Interviewer: The target is nitrogen regulatory protein P-II from the Terrabacteria group, possibly just one domain of it. What is the site like?

Designer: It is mostly helical, with several glutamates among polar and hydrophobic side chains, and some loops alongside. Structures and binding effects here are all model predictions, so experiments might show something different.

Interviewer: The target sequence is: MELKNAKLVVIITEAAIESNIISLIKSMGIKGYTIYHGVTGEGDRGVRFGSGGLGGFGENVRIETVISSEEKAEKVMREVCEQYLNNYAGIVYATDVRVIRIEKFSKK

The starting antibody Fv is: VH: EVQLQESGTELVKPGASVKISCKASGYTFTKHSMHWVKQRPEQGLEWIGYISPYVDFSKYNEKFKVKATLTADQSSSTAYMQLNSLTSEDSAVYFCKRLLNKEDGMDYWGQGTTLTVSS VL: DIELTQSPSSLSASLGGKVTITCKASQDLLRLLGWYQHKPGKGPRLLIHYISNLAPGIPSRFRGSGSGRDYSFSISNLEGGDIATYYCLQELQGWTFGGGTKLEIK

Designer: Numbering is sequential along each chain. Binder residues are marked VH or VL; all others are the target's.

Interviewer: The first mutant has leucine in place of VL Arg31, which grazes Asn87, and isoleucine in place of VL Leu32, which rests against Asn87 and Tyr88. Would you expect that to help engagement?

Designer: No, it is predicted to hinder it. VL Leu31 makes no lasting contact, and VL Ile32 loses Tyr88. Branching nearer the backbone may fit poorly here, though either mutation could be responsible.

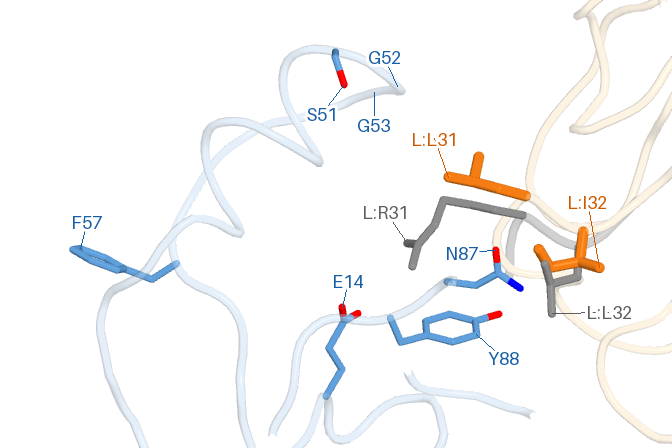
Mutations to VL Leu31 and Ile32 near Asn87 and Tyr88, with old side chains gray, new ones orange and target residues blue. Only one of the repeated predictions is pictured each time, with dashes for its possible hydrogen bonds; the text goes by what most predictions agree on, which may be fewer bonds.

Interviewer: Take phenylalanine in place of VL Arg31, and arginine in place of VL Tyr50, which packs against and hydrogen-bonds to Asn87. Positive, negative or null for affinity?

Designer: Null, by the prediction. VL Phe31 meets Phe49, while VL Arg50 keeps the Asn87 bond without the packing. Gains and losses may cancel.

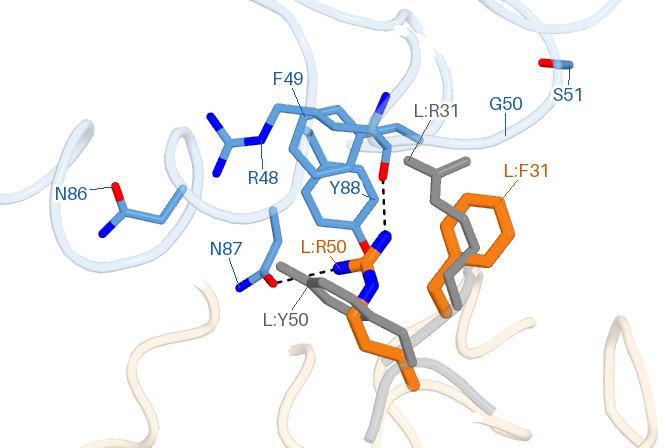
Mutations to VL Phe31 and Arg50, with target Phe49 and Asn87.

Interviewer: Does asparagine in place of VL Arg31, with tyrosine in place of VL Leu32, both by Asn87, make a weaker binder?

Designer: Yes, weaker as modelled. VL Tyr32 still covers Asn87 and Tyr88, and VL Asn31 brushes Gly50, Ser51 and Tyr88. These contacts don't explain the decline.

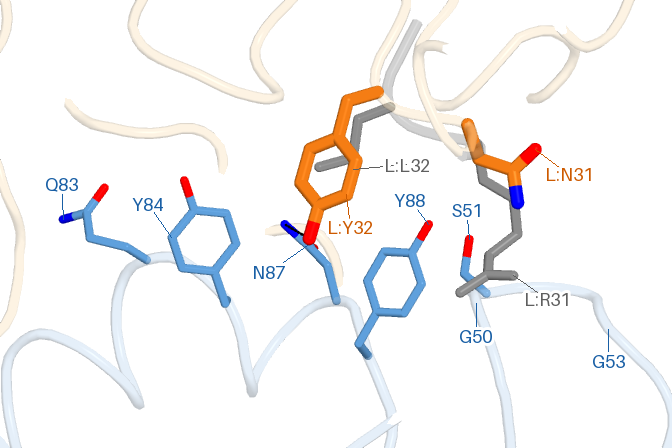
Mutations to VL Asn31 and Tyr32, with target Ser51, Asn87 and Tyr88.

Interviewer: VH Tyr54 hydrogen-bonds to Glu74 and lies against it and Arg78; VH Val55 holds Lys75 by packing and a backbone hydrogen bond. Is binding worse or better with asparagine and tyrosine in their respective places?

Designer: Predicted to be far worse. No reliable bound arrangement emerges, so lost ring packing or crowding by the new tyrosine is only a guess.

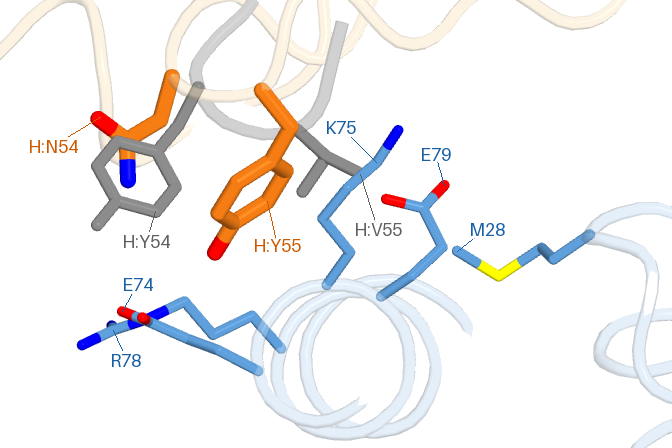
Mutations to VH Asn54 and Tyr55, with target Glu74, Lys75 and Arg78.

Interviewer: Next is leucine in place of VL Tyr50, Asn87's partner, and histidine in place of VL Leu92, which touches Asn20 and Tyr88 and bonds to Tyr84 through its backbone. Should that help?

Designer: No, I expect poorer engagement. VL Leu50 hardly reaches Asn87, and VL His92 makes just a backbone bond to Asn20. VL Leu30 and VL Gln93 also lose hydrogen bonds, probably outweighing a new one from VH Lys59 to Ser23.

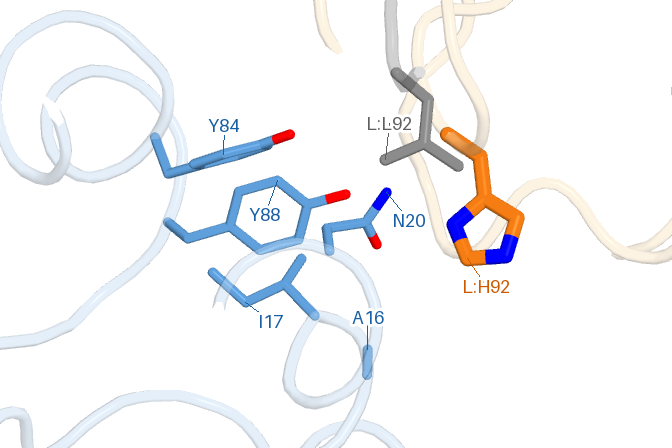
The mutation to VL His92, with target Asn20, Tyr84 and Tyr88.

Interviewer: Rate glycine in place of VH Ser52, which hydrogen-bonds to Glu79, plus proline in place of VH Phe57, which lies across Ser27, Met28 and Glu79.

Designer: Strongly negative for predicted affinity, with no dependable pose. Glycine removes a hydroxyl and proline constrains the backbone, so the loop may lose both contacts and shape.

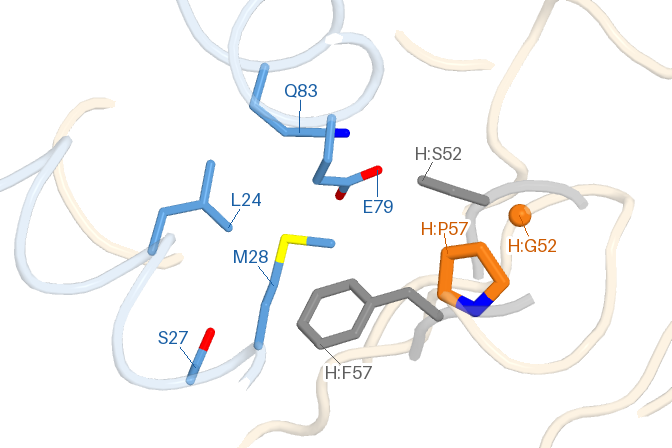
Mutations to VH Gly52 and Pro57, laid onto the earlier pose near target Ser27, Met28 and Glu79.

Interviewer: I wonder whether binding weakens with asparagine in place of VH Val55, on Lys75, and methionine in place of that same VH Phe57.

Designer: Yes, it is computed to be much weaker. The pose is again uncertain; perhaps a polar amide and a flexible chain cannot reproduce the original packing.

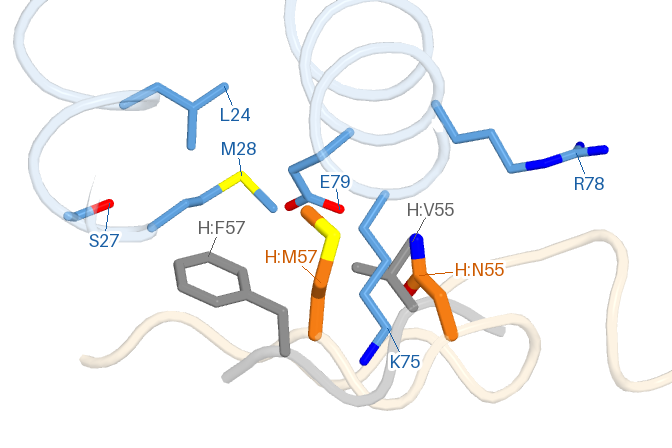
Mutations to VH Asn55 and Met57, laid onto the earlier pose near target Met28, Lys75 and Glu79.

Interviewer: Neither VH Asn101 nor VH Lys102 touches the target steadily. Is binding worse or better with arginine in place of each?

Designer: Better, as modelled, and this becomes the running best. VH Arg101 forms a salt bridge with Glu82 and leans on Asn86. VH Arg102 hydrogen-bonds to the backbone of Arg48 and Phe49 and packs against Phe49. Arginine's reach and multiple hydrogen-bond donors probably put these idle positions to work, though their shares can't be separated.

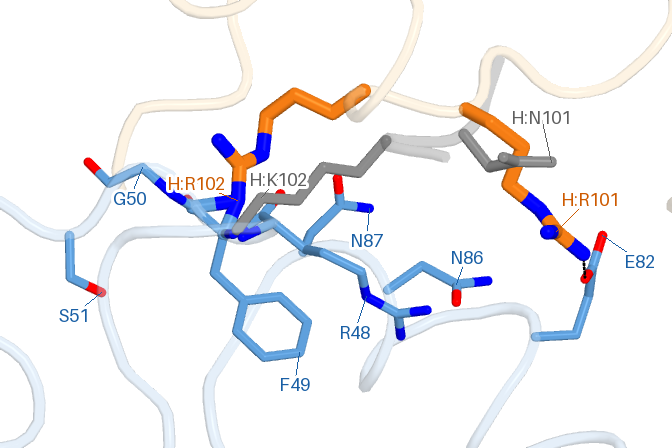
Mutations to VH Arg101 and Arg102, with target Arg48, Phe49, Glu82 and Asn86.

Interviewer: On that background, would leucine in place of VH Phe57, over Ser27, Met28 and Glu79, help alongside tyrosine in place of VH Leu99, which touches Glu82?

Designer: No, predicted engagement falls sharply. VH Leu57 loses Ser27, and VH Tyr99 trades Glu82 for a hydrogen bond to Asn87. VL bonds to Tyr84 and Asn20 vanish too, suggesting a wider shift.

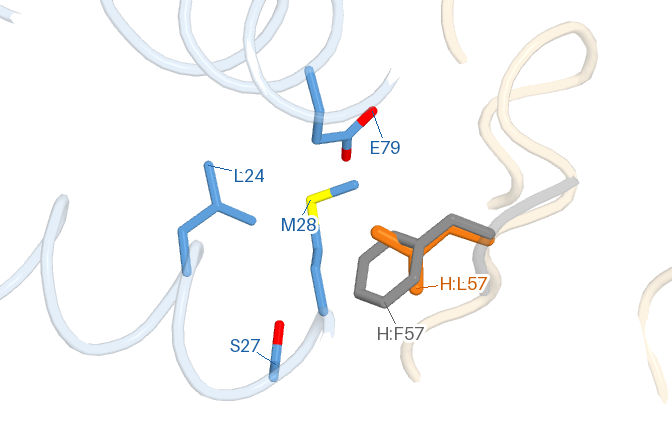
The mutation to VH Leu57, with target Ser27, Met28 and Glu79.

Interviewer: How do you rate serine in place of VH Lys31, which skims Glu82, with lysine in place of VH Leu99, which packs against it?

Designer: Positive, the prediction says, and both join the running best. VH Ser31 still only skims Glu82, VH Lys99 packs against Glu82 and Gln83, and the VH Arg102 backbone gains a bond to Asn87. Lysine plausibly suits this acidic neighbourhood, although it shows no salt bridge and isn't tried alone.

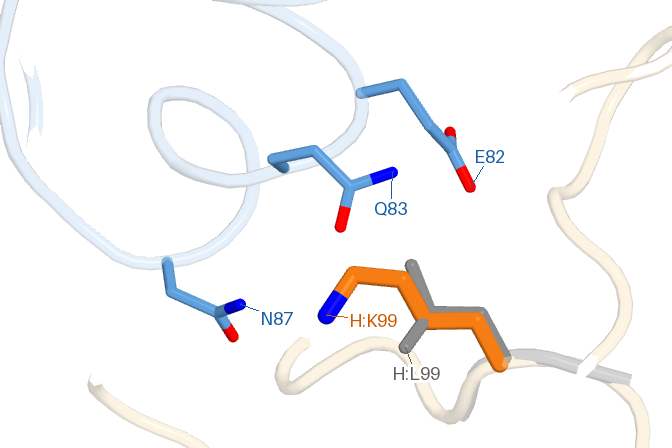
The mutation to VH Lys99, with target Glu82, Gln83 and Asn87.

Interviewer: Consider histidine in place of VH Tyr50, which hydrogen-bonds to Glu79 and rests on Gln83, and glutamine in place of VL Leu32, against Asn87 and Tyr88. Is that a weaker binder?

Designer: Yes, far weaker in the prediction. Both new residues keep those contacts, while VL Leu92 loses Tyr88. That hardly explains so large a drop.

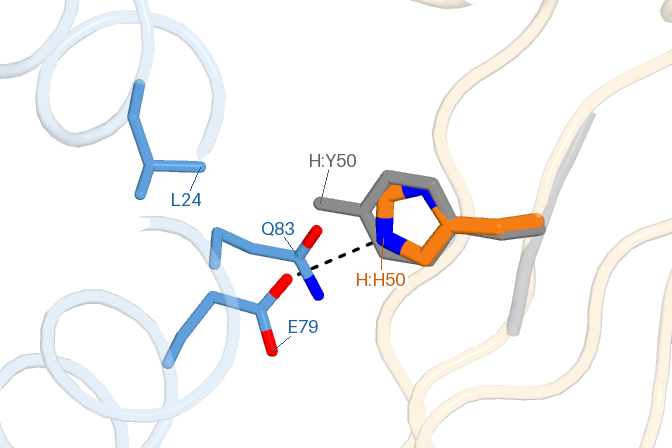
The mutation to VH His50, with target Glu79 and Gln83.

Interviewer: VH Lys99 lies along Glu82 and Gln83; VL Leu30 touches Ala16 and Tyr88, its backbone bonding to the latter. Worse or better with histidine in place of the lysine and tyrosine in place of the leucine?

Designer: Worse, as computed. VL Tyr30 preserves the contacts. VH His99 bonds to the Glu82 backbone but leaves Gln83, and VH Ser33 loses a bond to Glu82, so disturbance there may be the cost.

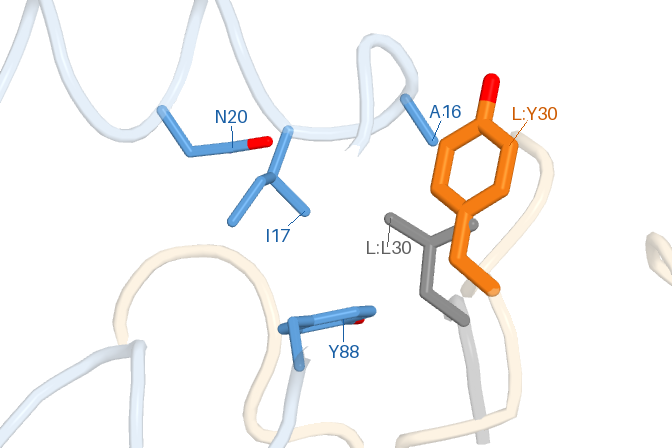
The mutation to VL Tyr30, with target Ala16 and Tyr88.

Interviewer: Would you expect help from asparagine in place of VH Ser31, at the edge of Glu82, and phenylalanine in place of VH Tyr50, Glu79's partner?

Designer: No, I expect hindrance. VH Asn31 gains a bond to Arg78, but VH Phe50 keeps only the Gln83 packing, and VL Gln93 loses its bonds to Asn20 and Ser23. The missing hydroxyl is a plausible cause.

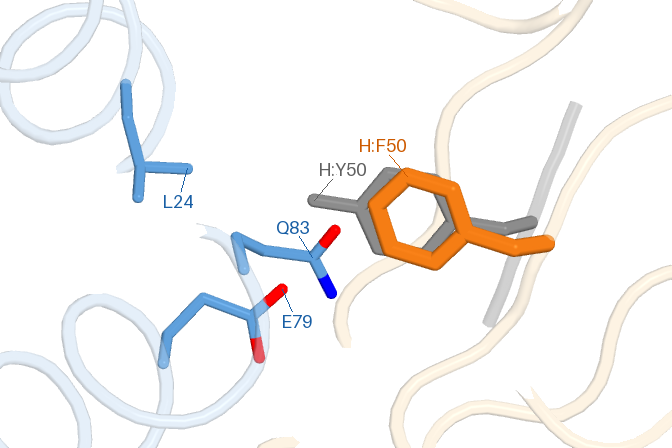
The mutation to VH Phe50, with target Glu79 and Gln83.

Interviewer: Rate serine in place of VH His32, which scarcely meets Glu82, with glutamine in place of VH Tyr50, on Glu79 and Gln83.

Designer: Very negative, as modelled. VH Ser32 remains marginal. VH Gln50 bonds to Gln83 but gives up the packing and Glu79, and VH CDR3 sheds contacts too. This spot seems to favor a ring and hydroxyl together.

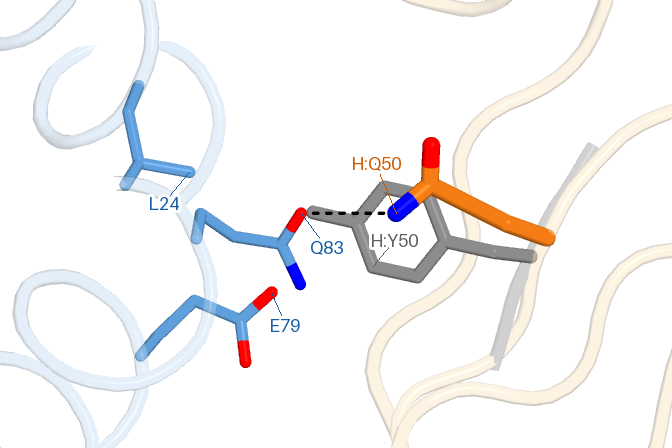
The mutation to VH Gln50, with target Glu79 and Gln83.

Interviewer: Does binding weaken with valine in place of VL Leu30, on Ala16 and Tyr88, and arginine in place of VL Ser52, which has no stable contact?

Designer: It is predicted to be stronger, in fact, and both enter the running best. VL Val30 keeps the old contacts and adds Ile17, while VL Tyr50 gains a bond to the Asn87 backbone. Compact valine may fit this hydrophobic patch better. VL Arg52 has no lasting partner, but could contribute indirectly.

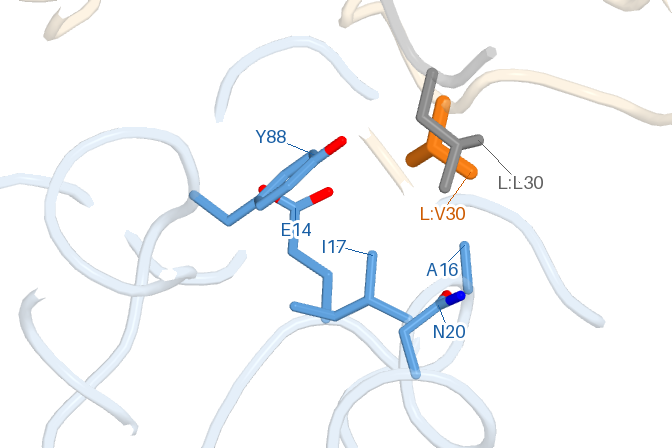
The mutation to VL Val30, with target Ala16, Ile17 and Tyr88.

Interviewer: VH Arg101 salt-bridges to Glu82, and VL Arg31 now does so to Glu14 while touching Tyr88. Is binding worse or better with tyrosine in place of each?

Designer: Worse, by the prediction. VH Tyr101 packs against Glu82 and Asn86 and bonds to the Glu82 backbone, while VL Tyr31 disengages. Neutral rings apparently cannot make up for the lost charge pairing.

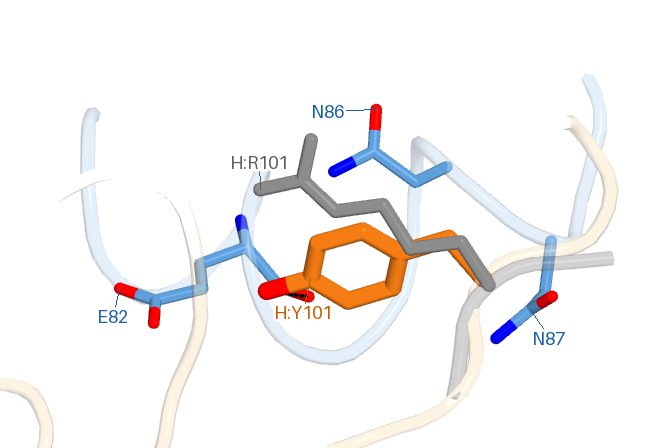
The mutation to VH Tyr101, with target Glu82 and Asn86.

Interviewer: Should glycine in place of VH Ser52, bonded to Glu79, and leucine in place of VH Phe57, over Ser27, Met28 and Glu79, aid engagement?

Designer: No, they are expected to hinder it. VH Gly52 lets go of Glu79, and VH Leu57 again misses Ser27. Both side chains may simply be too small.

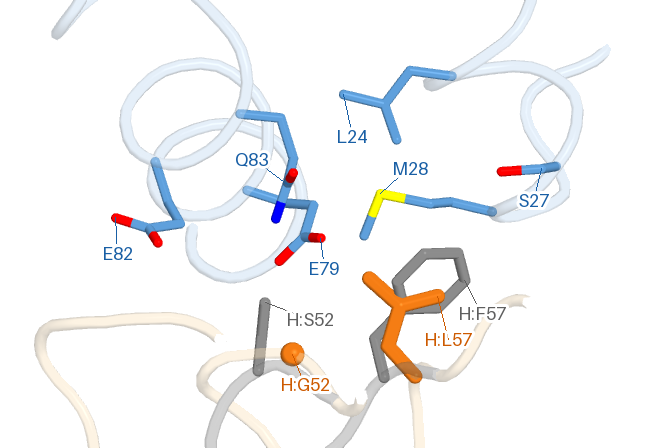
Mutations to VH Gly52 and Leu57, with target Ser27, Met28 and Glu79.

Interviewer: VH Tyr54 bonds to Glu74 and rests on Arg78, and VH Val55 touches Lys75. Rate phenylalanine in place of each.

Designer: Most likely null for predicted affinity, so the running best stands. VH Phe54 keeps Arg78 without the Glu74 bond, and VH Phe55 reaches Lys75 and Arg78. Either that bond matters little or the added packing offsets its loss.

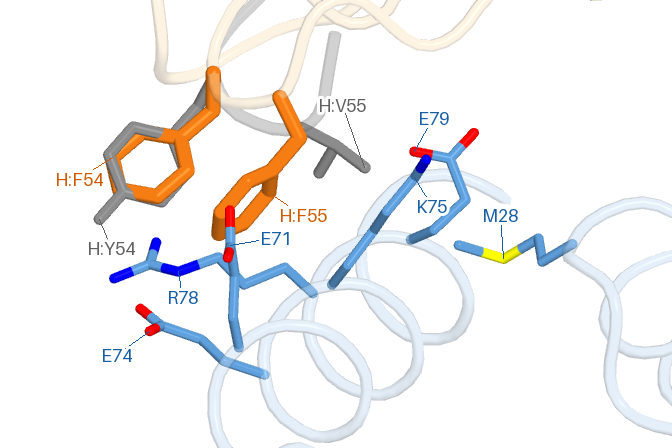
Mutations to VH Phe54 and Phe55, with target Glu74, Lys75 and Arg78.

Interviewer: Which design comes out best overall?

Designer: The one carrying VH Ser31, Lys99, Arg101 and Arg102 with VL Val30 and Arg52. It is predicted to bind far better than the start, with a confidently modelled interface.

Its sequence is: VH: EVQLQESGTELVKPGASVKISCKASGYTFTSHSMHWVKQRPEQGLEWIGYISPYVDFSKYNEKFKVKATLTADQSSSTAYMQLNSLTSEDSAVYFCKRKLRREDGMDYWGQGTTLTVSS VL: DIELTQSPSSLSASLGGKVTITCKASQDLVRLLGWYQHKPGKGPRLLIHYIRNLAPGIPSRFRGSGSGRDYSFSISNLEGGDIATYYCLQELQGWTFGGGTKLEIK

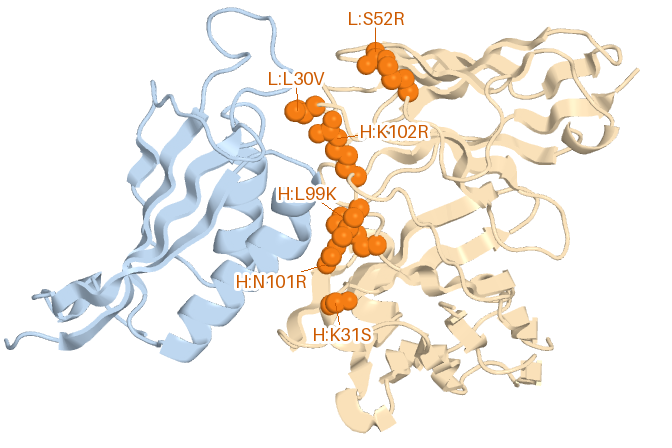
The whole final complex, with the target pale blue, the binder pale orange and side chains that differ from the start as orange spheres.

Interviewer: What does this target want from a binder?

Designer: The predictions favor hydroxyls facing Glu79, Glu82 and Gln83, supplied by VH Ser33, VH Tyr50 and VH Ser52, with the ring of VH Phe57 across Ser27 and Met28. They also favor long, positive side chains: VH Lys99 and VH Arg101 at Glu82, VH Arg102 by Phe49 and Asn87, and VL Arg31 at Glu14.

Around Ala16, Ile17, Asn20 and Tyr88, they prefer the aliphatic VL Val30, VL Leu32 and VL Leu92, backed by hydrogen bonds from VL Tyr50 and VL Gln93. Near Lys75 and Arg78, a ring at VH position 54 and a hydrophobic neighbour at 55 seem sufficient.

Because mutations come in pairs, single-position lessons remain inferences. Still, the predictions argue against replacing VH Tyr50 or VH Phe57, stripping the hydroxyl from VH Ser52, putting polar groups at the aliphatic packing positions, or neutralizing the arginines that face glutamates.